Fitting an antibody to an arginine-rich site on a DUF1488 protein

A surface that mixes long, charged side chains with very small ones poses two chemical problems at once. The charged groups need partners that make up for the water they lose on binding, while the small residues offer little to grip beyond their backbone. The site considered here, on a DUF1488 domain-containing protein from Burkholderiales, is such a surface: arginines and acidic residues surround a run of alanine, serine and glycine where a helix gives way to a loop.

The target, possibly one domain of the full protein: MKPAAFYDLSSGTIRFWVLVDEQFVGASVRRESLHYRYSPHNTNDDPLQTFQAHTEELEGIVRRRIASGSREPVMLRDHDLMAG

The starting antibody Fv: VH: DVQLQESGPGLVKPSQSLSLTCTVTGYSITNLAAWNWIRQFPGNELEWMGYITFDGVIEYNPSLKSRISITRDTSKNQFFLQLNPVTTEDTATYYCARWYQRGTRKDYWGQGTLVTVSA VL: DIKMTQSPSLMSASPGEKVTMTCSASSSVDEIYWYQQKPRSSPKPWIYLTDNLYSGVPARFSGSGSGTSYSLTISSMEAEDAATYYCQQNTFFPRTFGAGTKLEIK

Structure prediction before any mutation:
């Protein structure tokens, strides 16, 4: 059972977990990165709700970071969220 | 054991298309990894050309974006490079490689294939 | 593109000497990789994630660094270590390599 994603106020990130090769990989994404990617015009967006609306895409990005040789935990950067 | 082997014509004329195949054995190309093309010029300079991931996402070196295509055939466990059109400046040894973070201690490169572009 | 600058481009060392070569990135990267290449051979993965030795790499090798500044060190040079060493980053696209440091035995 994977841990639930949550917003970590102290770091300003959403922390979440992605199943990779039968093990969970910890990951994080900054609230600003979610905002600029998904809700750039919304002055009251909730980072956890934004994450939840895009979970499949964000988990796919984590898997590709792992496939490309990332350290763990995977800290998503803005360019990881750039459209294709 | 994972093995990668490059194959294709060793001589290509300018303005034509370069096409290479990487055949992968011992690991499915749909299992978690990135499947890369790298080339090494006669002066030993290395250039990453692009990759296709286990789930089909493609990234290209911007310097090649107008000329490069990377594709795959999962039923044959192969991935492909096409570079079109080529010039003599594309003469290089071409490598395919698997890169995988949890298998970075087990990165695999093919032996390389020399492609000469000459009239 | 992130430019990777290796220094020196050519160096020599006697058996038993400590060897250090550097790799600088034009912007901060998360980690780097090192490859060893001998003539007529493909590059061999040597060090991954800055400081982890690939299986079969002798313990006299080490890697260090962070941000824009990285190094590869051989604690005691051996003749078999003569090769060209390349650094590489994959934090940003395109992935980029340094031009190499050729290490020769005296």
């Amino acid at each position: 059972m994977k841990p639930a994603a949550f917003y970590d106020l102290s770091s300003g990130t959403i922390r979440f977990w992605v199943l990779v090769d039968e093990q969970f990989v910890g990951a994080s994404v900054r609230r600003e990165s979610l905002h600029y990617r998904y809700s750039p015009h919304n002055t009251n967006d909730d980072p956890l709700q934004t994450f939840q609306a895009h979970t499949e895409e964000l988990e796919g990005i984590v898997r590709r970071r792992i496939a490309s040789g990332s350290r763990e935990p995977v800290m998503l950067r803005d360019h990881d969220l750039m459209a294709g | 054991d994972v093995q990668l082997q490059e194959s294709g014509p060793g001589l290509v004329k300018p303005s034509q298309s370069l096409s290479l195949t990487c055949t992968v054995t011992g690991y499915s190309i749909t299992n978690l990894a990135a499947w890369n093309w790298i080339r090494q010029f006669p002066g030993n300079e290395l250039e990453w050309m692009g990759y296709i991931t286990f789930d089909g996402v493609i990234e290209y070196n911007p310097s090649l974006k107008s000329r490069i295509s990377i594709t795959r055939d999962t039923s044959k466990n192969q991935f492909f490079l096409q570079l079109n059109p080529v010039t003599t400046e594309d003469t290089a040894t071409y490598y395919c490689a698997r890169w995988y973070q949890r298998g970075t201690r087990k990165d695999y490169w093919g032996q390389g294939t020399l492609v000469t572009v000459s009239a | 593109d992130i430019k990777m600058t290796q220094s020196p481009s050519l160096m020599s060392a006697s058996p038993g000497e400590k060897v250090t070569m550097t790799c600088s990135a034009s912007s901060s990267v998360d980690e780097i990789y090192w490859y060893q290449q001998k003539p007529r051979s493909s590059p061999k993965p040597w060090i991954y994630l800055t400081d982890n030795l690939y299986s079969g790499v002798p313990a006299r090798f080490s890697g260090s660094g962070s941000g824009t500044s990285y190094s590869l060190t051989i604690s005691s040079m051996e003749a078999e270590d003569a090769a060209t060493y390349y650094c590489q980053q994959n934090t940003f696209f395109p992935r980029t390599f340094g031009a190499g440091t050729k290490l020769e035995i005296k």

Binder residues carry H: for the heavy chain or L: for the light chain, and target residues have no prefix. Numbering is sequential along each chain shown and follows no antibody convention. Every structure and outcome here is a computed prediction, and none comes from an experiment.

In the starting model, CDR-H2 lies against the helix bearing Arg63, Arg64 and Ala67, while CDR-H3 reaches Asp21 and Glu72. The light chain meets Ser68, Gly69 and Arg71, along with Arg77 and His79. Each variant is built on and compared with the current lead, which at first is this starting design.

1. H:Phe54Tyr is predicted to be neutral, and the starting design stays. In CDR-H2, the phenylalanine rests against Arg63, Arg64 and Ala67, whereas tyrosine keeps only Ala67. Meanwhile H:Ala34 gains a backbone-to-backbone hydrogen bond with Ala67 and contact with Ser68, which may offset the lost packing.

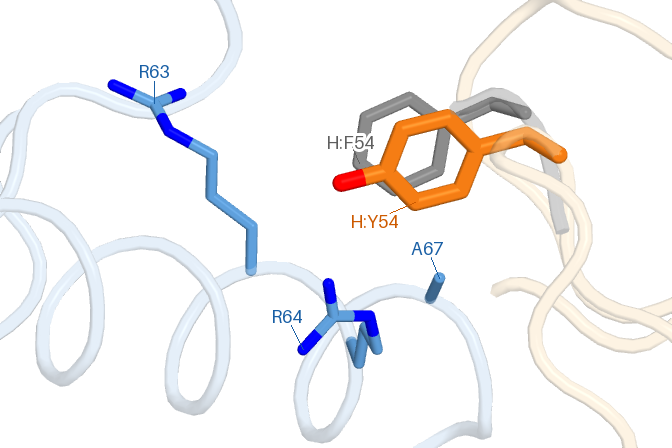
H:Phe54Tyr beside Arg63, Arg64 and Ala67, with the old side chain gray, the new one orange and target residues blue, as in all the close-ups. Only one of the repeated predictions is pictured each time, with dashes for its possible hydrogen bonds; the text follows the consensus of the predictions, so the two can differ.

2. H:Val57Pro, H:Tyr100Asp and L:Thr91Ile together rank far worse. In the current lead, H:Val57 touches Arg64, H:Tyr100 hydrogen-bonds to Asp21 and leans on Ala67, and the L:Thr91 backbone bonds to His79. The variant cannot be placed reliably on the target. Aspartate might repel Asp21, and proline might distort CDR-H2, but no single substitution can be blamed.

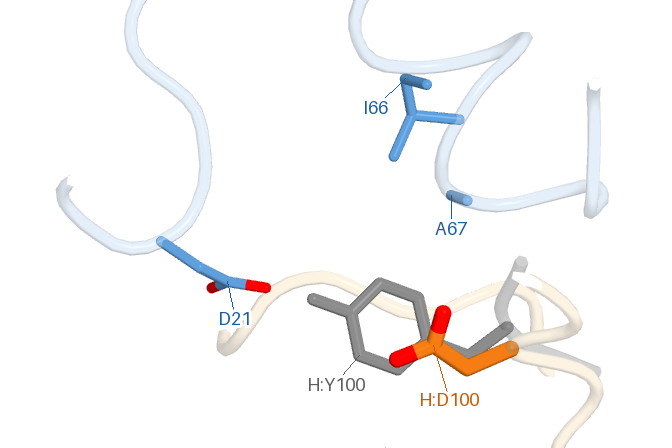
H:Tyr100Asp with Asp21, Ile66 and Ala67.

3. H:Tyr51Arg brings a large predicted gain and becomes the current lead. This CDR-H2 position only grazes Ser68, whether it holds tyrosine or arginine. H:Ala34 settles against Ser68, while hydrogen bonds from the L:Leu49 backbone to Arg71 and from L:Asn90 to the Ser68 backbone disappear. These contacts do not explain so large an improvement.

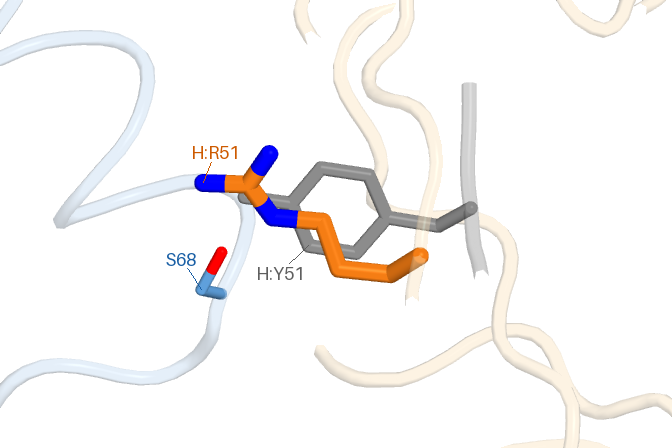
H:Tyr51Arg next to Ser68.

4. H:Gln101Arg is expected to hurt and is not kept. The CDR-H3 glutamine has no persistent partner, whereas arginine hydrogen-bonds to the Gly69 backbone. H:Arg51 also gains a bond to Ser68, but L:Tyr33 loses its own to the Gly69 backbone. The flexible arginine may be displacing a better-positioned donor.

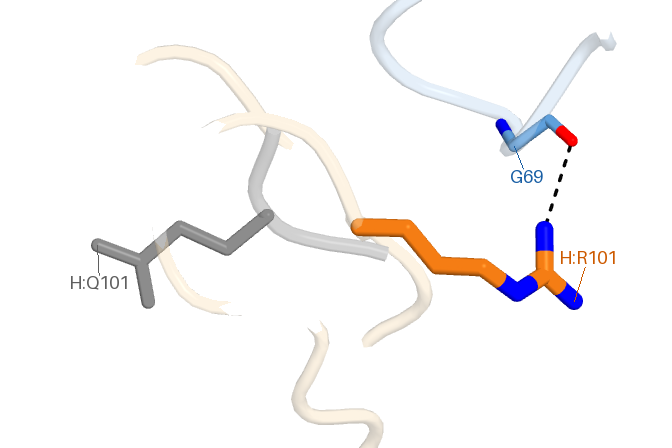
H:Gln101Arg next to Gly69.

5. With H:Val57Phe, the ranking is essentially unchanged, so valine stays. Both side chains lie against Arg64, suggesting that this CDR-H2 position accepts either a small hydrophobic group or a ring. Elsewhere, H:Arg102 adds a hydrogen bond to Gln23 and L:Glu31 loses contact with Arg71.

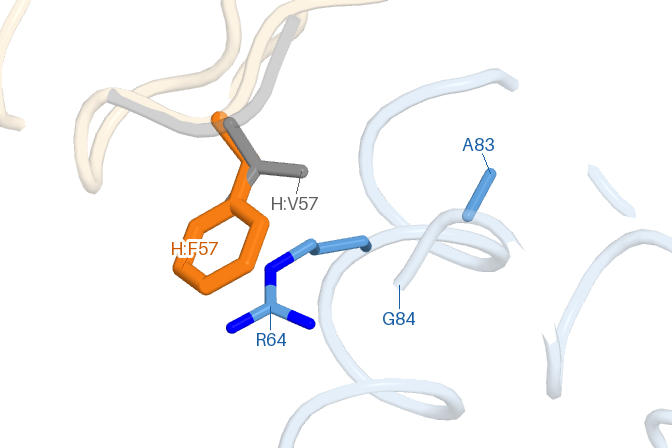
H:Val57Phe with Arg64, Ala83 and Gly84.

6. L:Phe93Tyr gives a poorer predicted binder. The CDR-L3 phenylalanine sits against His79, but tyrosine merely brushes His79 and Ser68. Also lost are the H:Ala34 contact with Ser68 and hydrogen bonds from H:Glu59 to His79 and from L:Arg95 to the Ser68 backbone. New contacts from H:Leu32 to Ile66 and L:Leu49 to Arg71 apparently fail to compensate. The added hydroxyl may be hard to accommodate here.

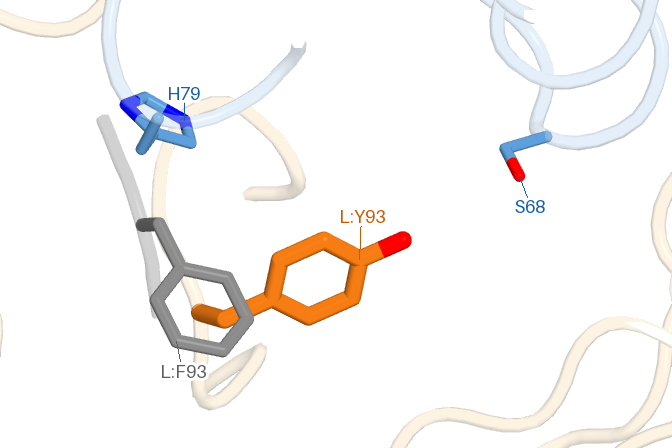
L:Phe93Tyr with Ser68 and His79.

7. L:Thr91Gln is a large predicted loss, leaving the binding orientation uncertain. In the current lead, this CDR-L3 threonine hydrogen-bonds to Arg77 through its backbone. Glutamine has the same backbone atoms, so the effect is probably indirect: the short, branched threonine may help hold the loop in shape.

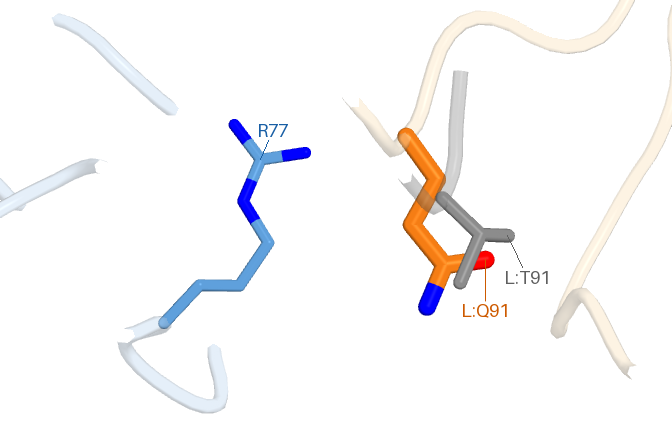
L:Thr91Gln near Arg77, with the variant superimposed on the earlier design's pose.

8. Combining H:Ala34His, L:Asn90Asp and L:Phe93Gln is predicted to be strongly deleterious. Beforehand, H:Ala34 fits against Ser68, the L:Asn90 backbone bonds to Arg77, and L:Phe93 meets His79. No dependable arrangement emerges afterward. Histidine could crowd the end of the helix and glutamine gives up an aromatic face, but their effects cannot be separated from that of the new aspartate.

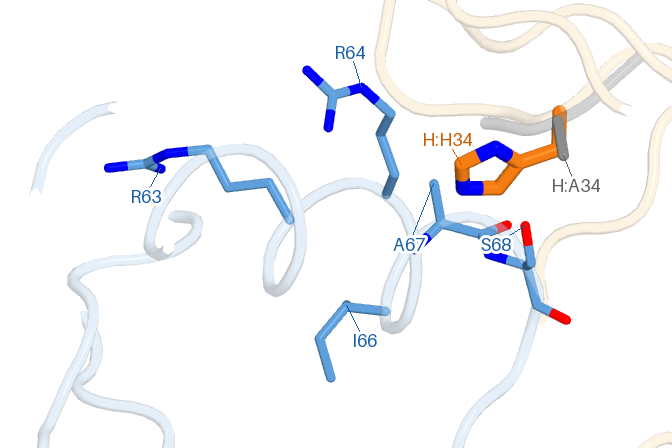
H:Ala34His overlaid on the earlier design's pose, with Arg63, Arg64, Ile66, Ala67 and Ser68.

9. The variant carrying H:Leu32Ile, H:Ala34Val and H:Arg105Pro ranks worse. In CDR-H1, leucine rests on Ala67, while isoleucine only skims it and nearby residues. H:Val34 contacts Ala67 where alanine met Ser68. H:Phe54 loses Ala67, although H:Gln101 gains a backbone-to-backbone bond to it. The branched replacements may disturb the fit around this small residue. Position H:105 has no stable target contact in either form, but proline could still reshape CDR-H3.

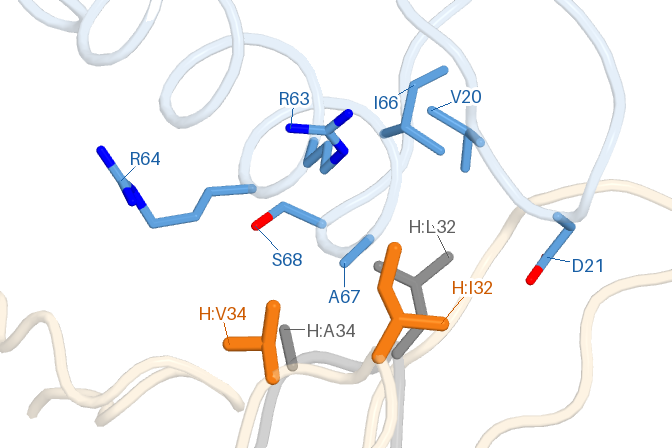
H:Leu32Ile and H:Ala34Val with target residues including Val20, Asp21, Arg63, Ala67 and Ser68.

10. H:Leu32Ile, H:Ala34Leu and L:Asp30Leu make a far poorer predicted binder. The original residues touch Ala67, Ser68 and Arg71, respectively, and the new complex is too uncertain to read. Leucine may be too bulky at H:34, and at L:30 it removes a negative charge near an arginine. Any of the substitutions could contribute.

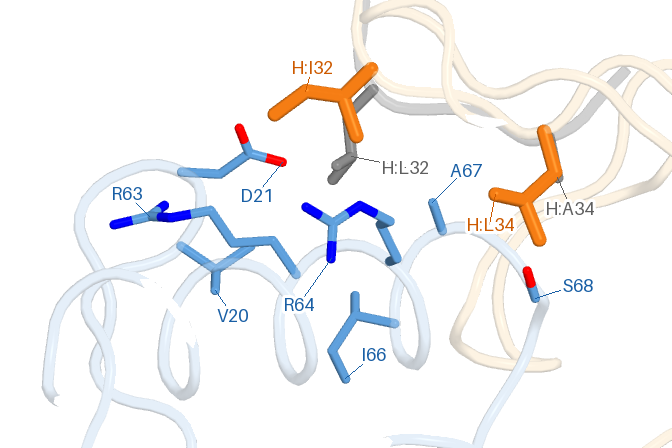
H:Ala34Leu and H:Leu32Ile overlaid on the earlier design's pose, with target residues including Ile66, Ala67 and Ser68.

11. H:Val57Phe, H:Tyr100Gly and L:Phe92Arg are together expected to help, and all three enter the current lead alongside H:Arg51. H:Phe57 preserves the contact with Arg64. Glycine gives up the tyrosine's packing on Ile66 and scarcely reaches Gly69, while L:92 stays at the fringe of Arg77. Since H:Val57Phe alone is neutral, the gain presumably involves the other changes or the combination. Glycine might let CDR-H3 settle differently, but the contacts offer no clear explanation.

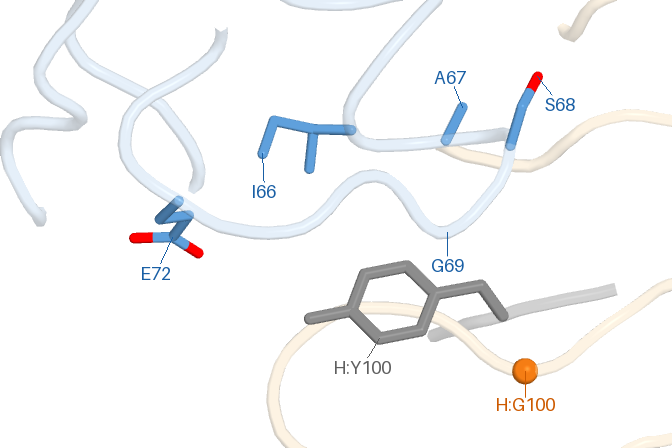
H:Tyr100Gly with Ile66, Ala67, Ser68, Gly69 and Glu72.

12. H:Glu59His ranks far worse, with no trustworthy placement on the target. This CDR-H2 glutamate lies close to Asp80, so removing its charge might seem to relieve repulsion. That contact does not account for the result. One possibility is that glutamate supports the binder's own loop arrangement or charge balance.

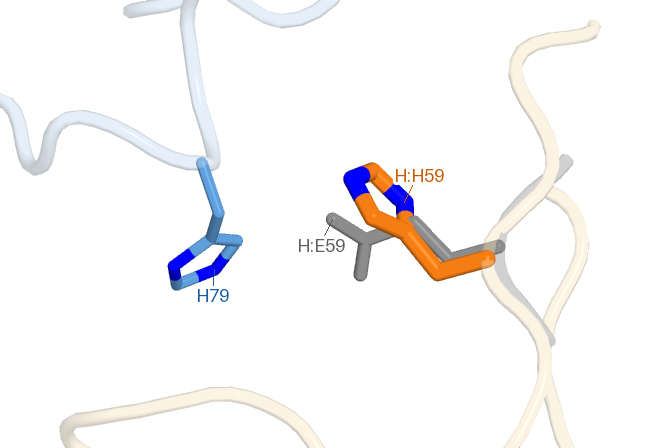
H:Glu59His near His79, with the variant superimposed on the earlier design's pose.

13. A large predicted loss follows from H:Arg102Gly. The CDR-H3 arginine lies along Val25, Ile66 and Glu72 and forms a salt bridge with Glu72, using both its long stem and its charged tip. Glycine makes no lasting contact. A new hydrogen bond from H:Arg51 to Ser68 and packing of H:Gln101 against Gly69 appear to be poor replacements.

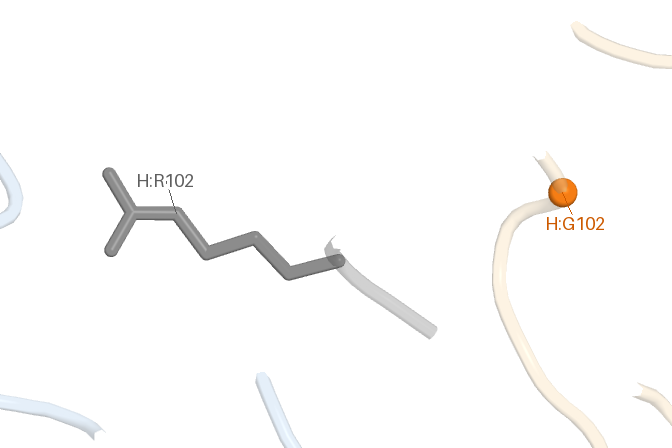
H:Arg102Gly, with the old binder superimposed on the new pose and no target residue near enough to draw.

14. H:Thr53Ser is predicted to be deleterious. Both residues contact Arg64 from CDR-H2, but H:Ala34 loses its hold on Ser68, and H:Glu59 is no longer close to Asp80. Serine lacks only a methyl group, so these changes elsewhere suggest that the methyl helps set how the heavy chain sits on the helix.

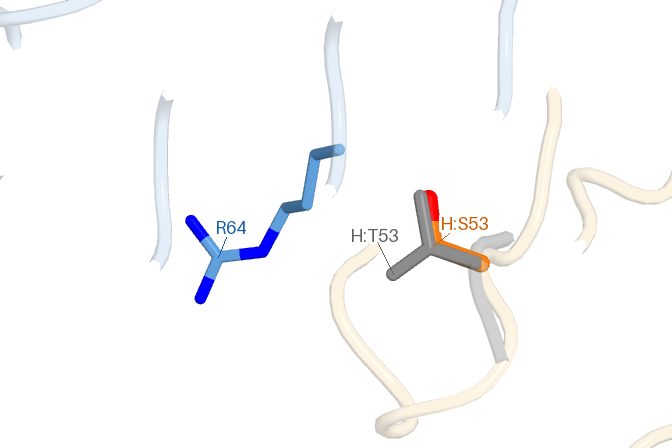
H:Thr53Ser next to Arg64.

15. H:Phe57Ser, L:Glu31Ser and L:Tyr33Asp are jointly expected to hurt badly, and the modelled complex becomes unreliable. The substitutions remove a ring lying against Arg64, a salt-bridge partner for Arg71 and a hydrogen-bond donor to the Gly69 backbone, respectively. Each replacement is shorter and chemically different, so any or all could matter.

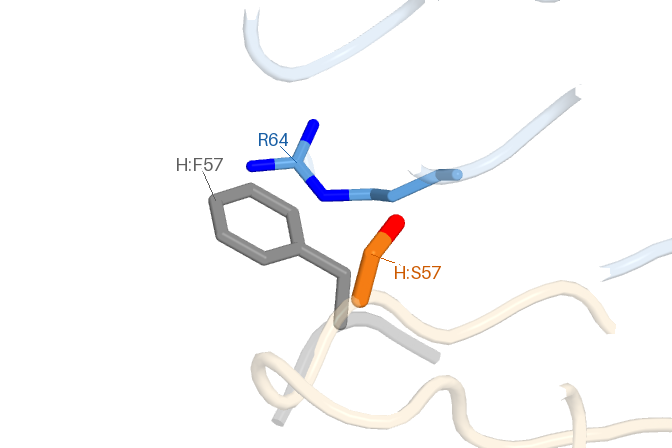
H:Phe57Ser near Arg64, with the variant overlaid on the earlier design's pose.

16. L:Glu31Thr yields a much poorer predicted binder. The CDR-L1 glutamate forms a salt bridge with Arg71, whereas the shorter, uncharged threonine finds no consistent partner. With no other contact changing, the lost charge pair is the likely cause, and it may also account for part of the loss in variant 15.

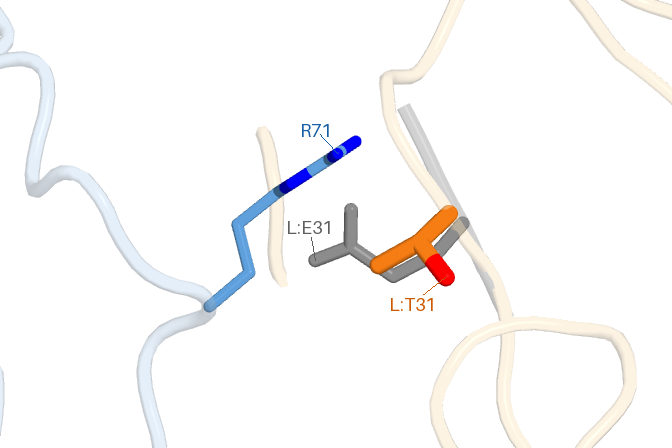
L:Glu31Thr next to Arg71.

17. H:Trp99Ala, H:Gln101Arg and H:Arg102Gly together are predicted to be neutral, leaving the current lead in place. Glycine again abandons the contacts of H:Arg102. Now, however, H:Arg101 forms salt bridges with Asp21 and Glu72 and lies against Ile66 and Glu72, where glutamine made only glancing contacts. H:Ala99 meets Ser68, unlike the tryptophan, H:Arg51 bonds to Ser68, and H:Glu59 is no longer near Asp80. The relocated arginine probably takes over its neighbor's job, although H:Trp99Ala may contribute. Variant 4 differs in adding H:Arg101 while H:Trp99, H:Tyr100 and H:Arg102 are all present.

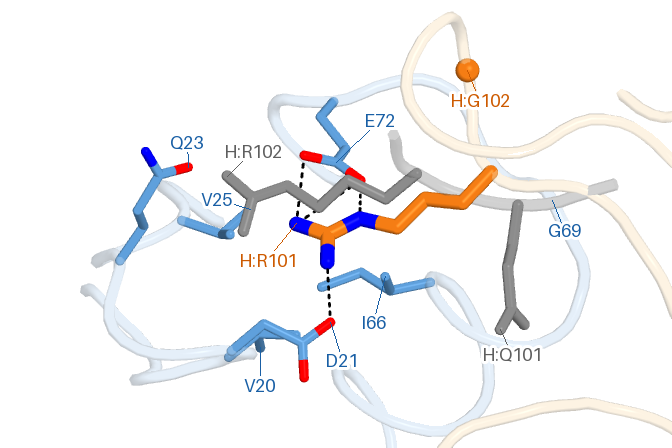
H:Gln101Arg and H:Arg102Gly with target residues including Asp21, Val25, Ile66 and Glu72.

The best design overall is variant 11, which carries H:Tyr51Arg, H:Val57Phe, H:Tyr100Gly and L:Phe92Arg. It ranks far better than the start, and its interface is predicted with moderate confidence.

Its sequence: VH: DVQLQESGPGLVKPSQSLSLTCTVTGYSITNLAAWNWIRQFPGNELEWMGRITFDGFIEYNPSLKSRISITRDTSKNQFFLQLNPVTTEDTATYYCARWGQRGTRKDYWGQGTLVTVSA VL: DIKMTQSPSLMSASPGEKVTMTCSASSSVDEIYWYQQKPRSSPKPWIYLTDNLYSGVPARFSGSGSGTSYSLTISSMEAEDAATYYCQQNTRFPRTFGAGTKLEIK

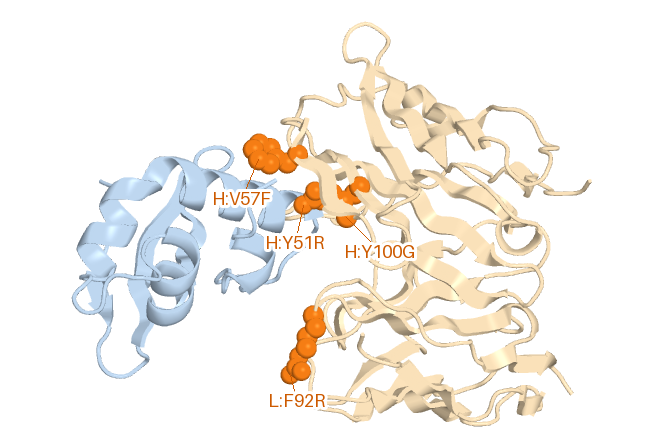
The whole final complex, with the target pale blue, the binder pale orange and side chains that differ from the start as orange spheres.

For this target, the predictions favor complementary charges at the loop beyond the helix: glutamate at L:31 facing Arg71, and a CDR-H3 arginine that reaches Glu72 while lying across Ile66. That arginine sits at H:102, though H:101 can serve in a remodelled loop. H:Asp55 also pairs with Arg64, but no variant tests it.

Along the helix, they favor a close fit, with leucine at H:32, alanine at H:34, threonine at H:53, phenylalanine or tyrosine at H:54, and valine or phenylalanine at H:57. On the light chain, L:Phe93 meets His79, the L:Thr91 backbone bonds to Arg77, and L:Tyr33 and L:Arg95 bond to the backbone of Gly69 and Ser68, respectively. Arginine is strongly preferred over tyrosine at H:51, and glutamate over histidine at H:59, for reasons the contacts leave open.

The predictions argue against leaving Arg71 or Glu72 unpaired, and against assuming that a hydroxyl added at L:93 or a methyl removed at H:53 is harmless. Every variant that enlarges H:34 also ranks worse, though always with other substitutions present. Finally, a residue that contacts the target only through its backbone, or that sits beside a like charge, is not necessarily free to change.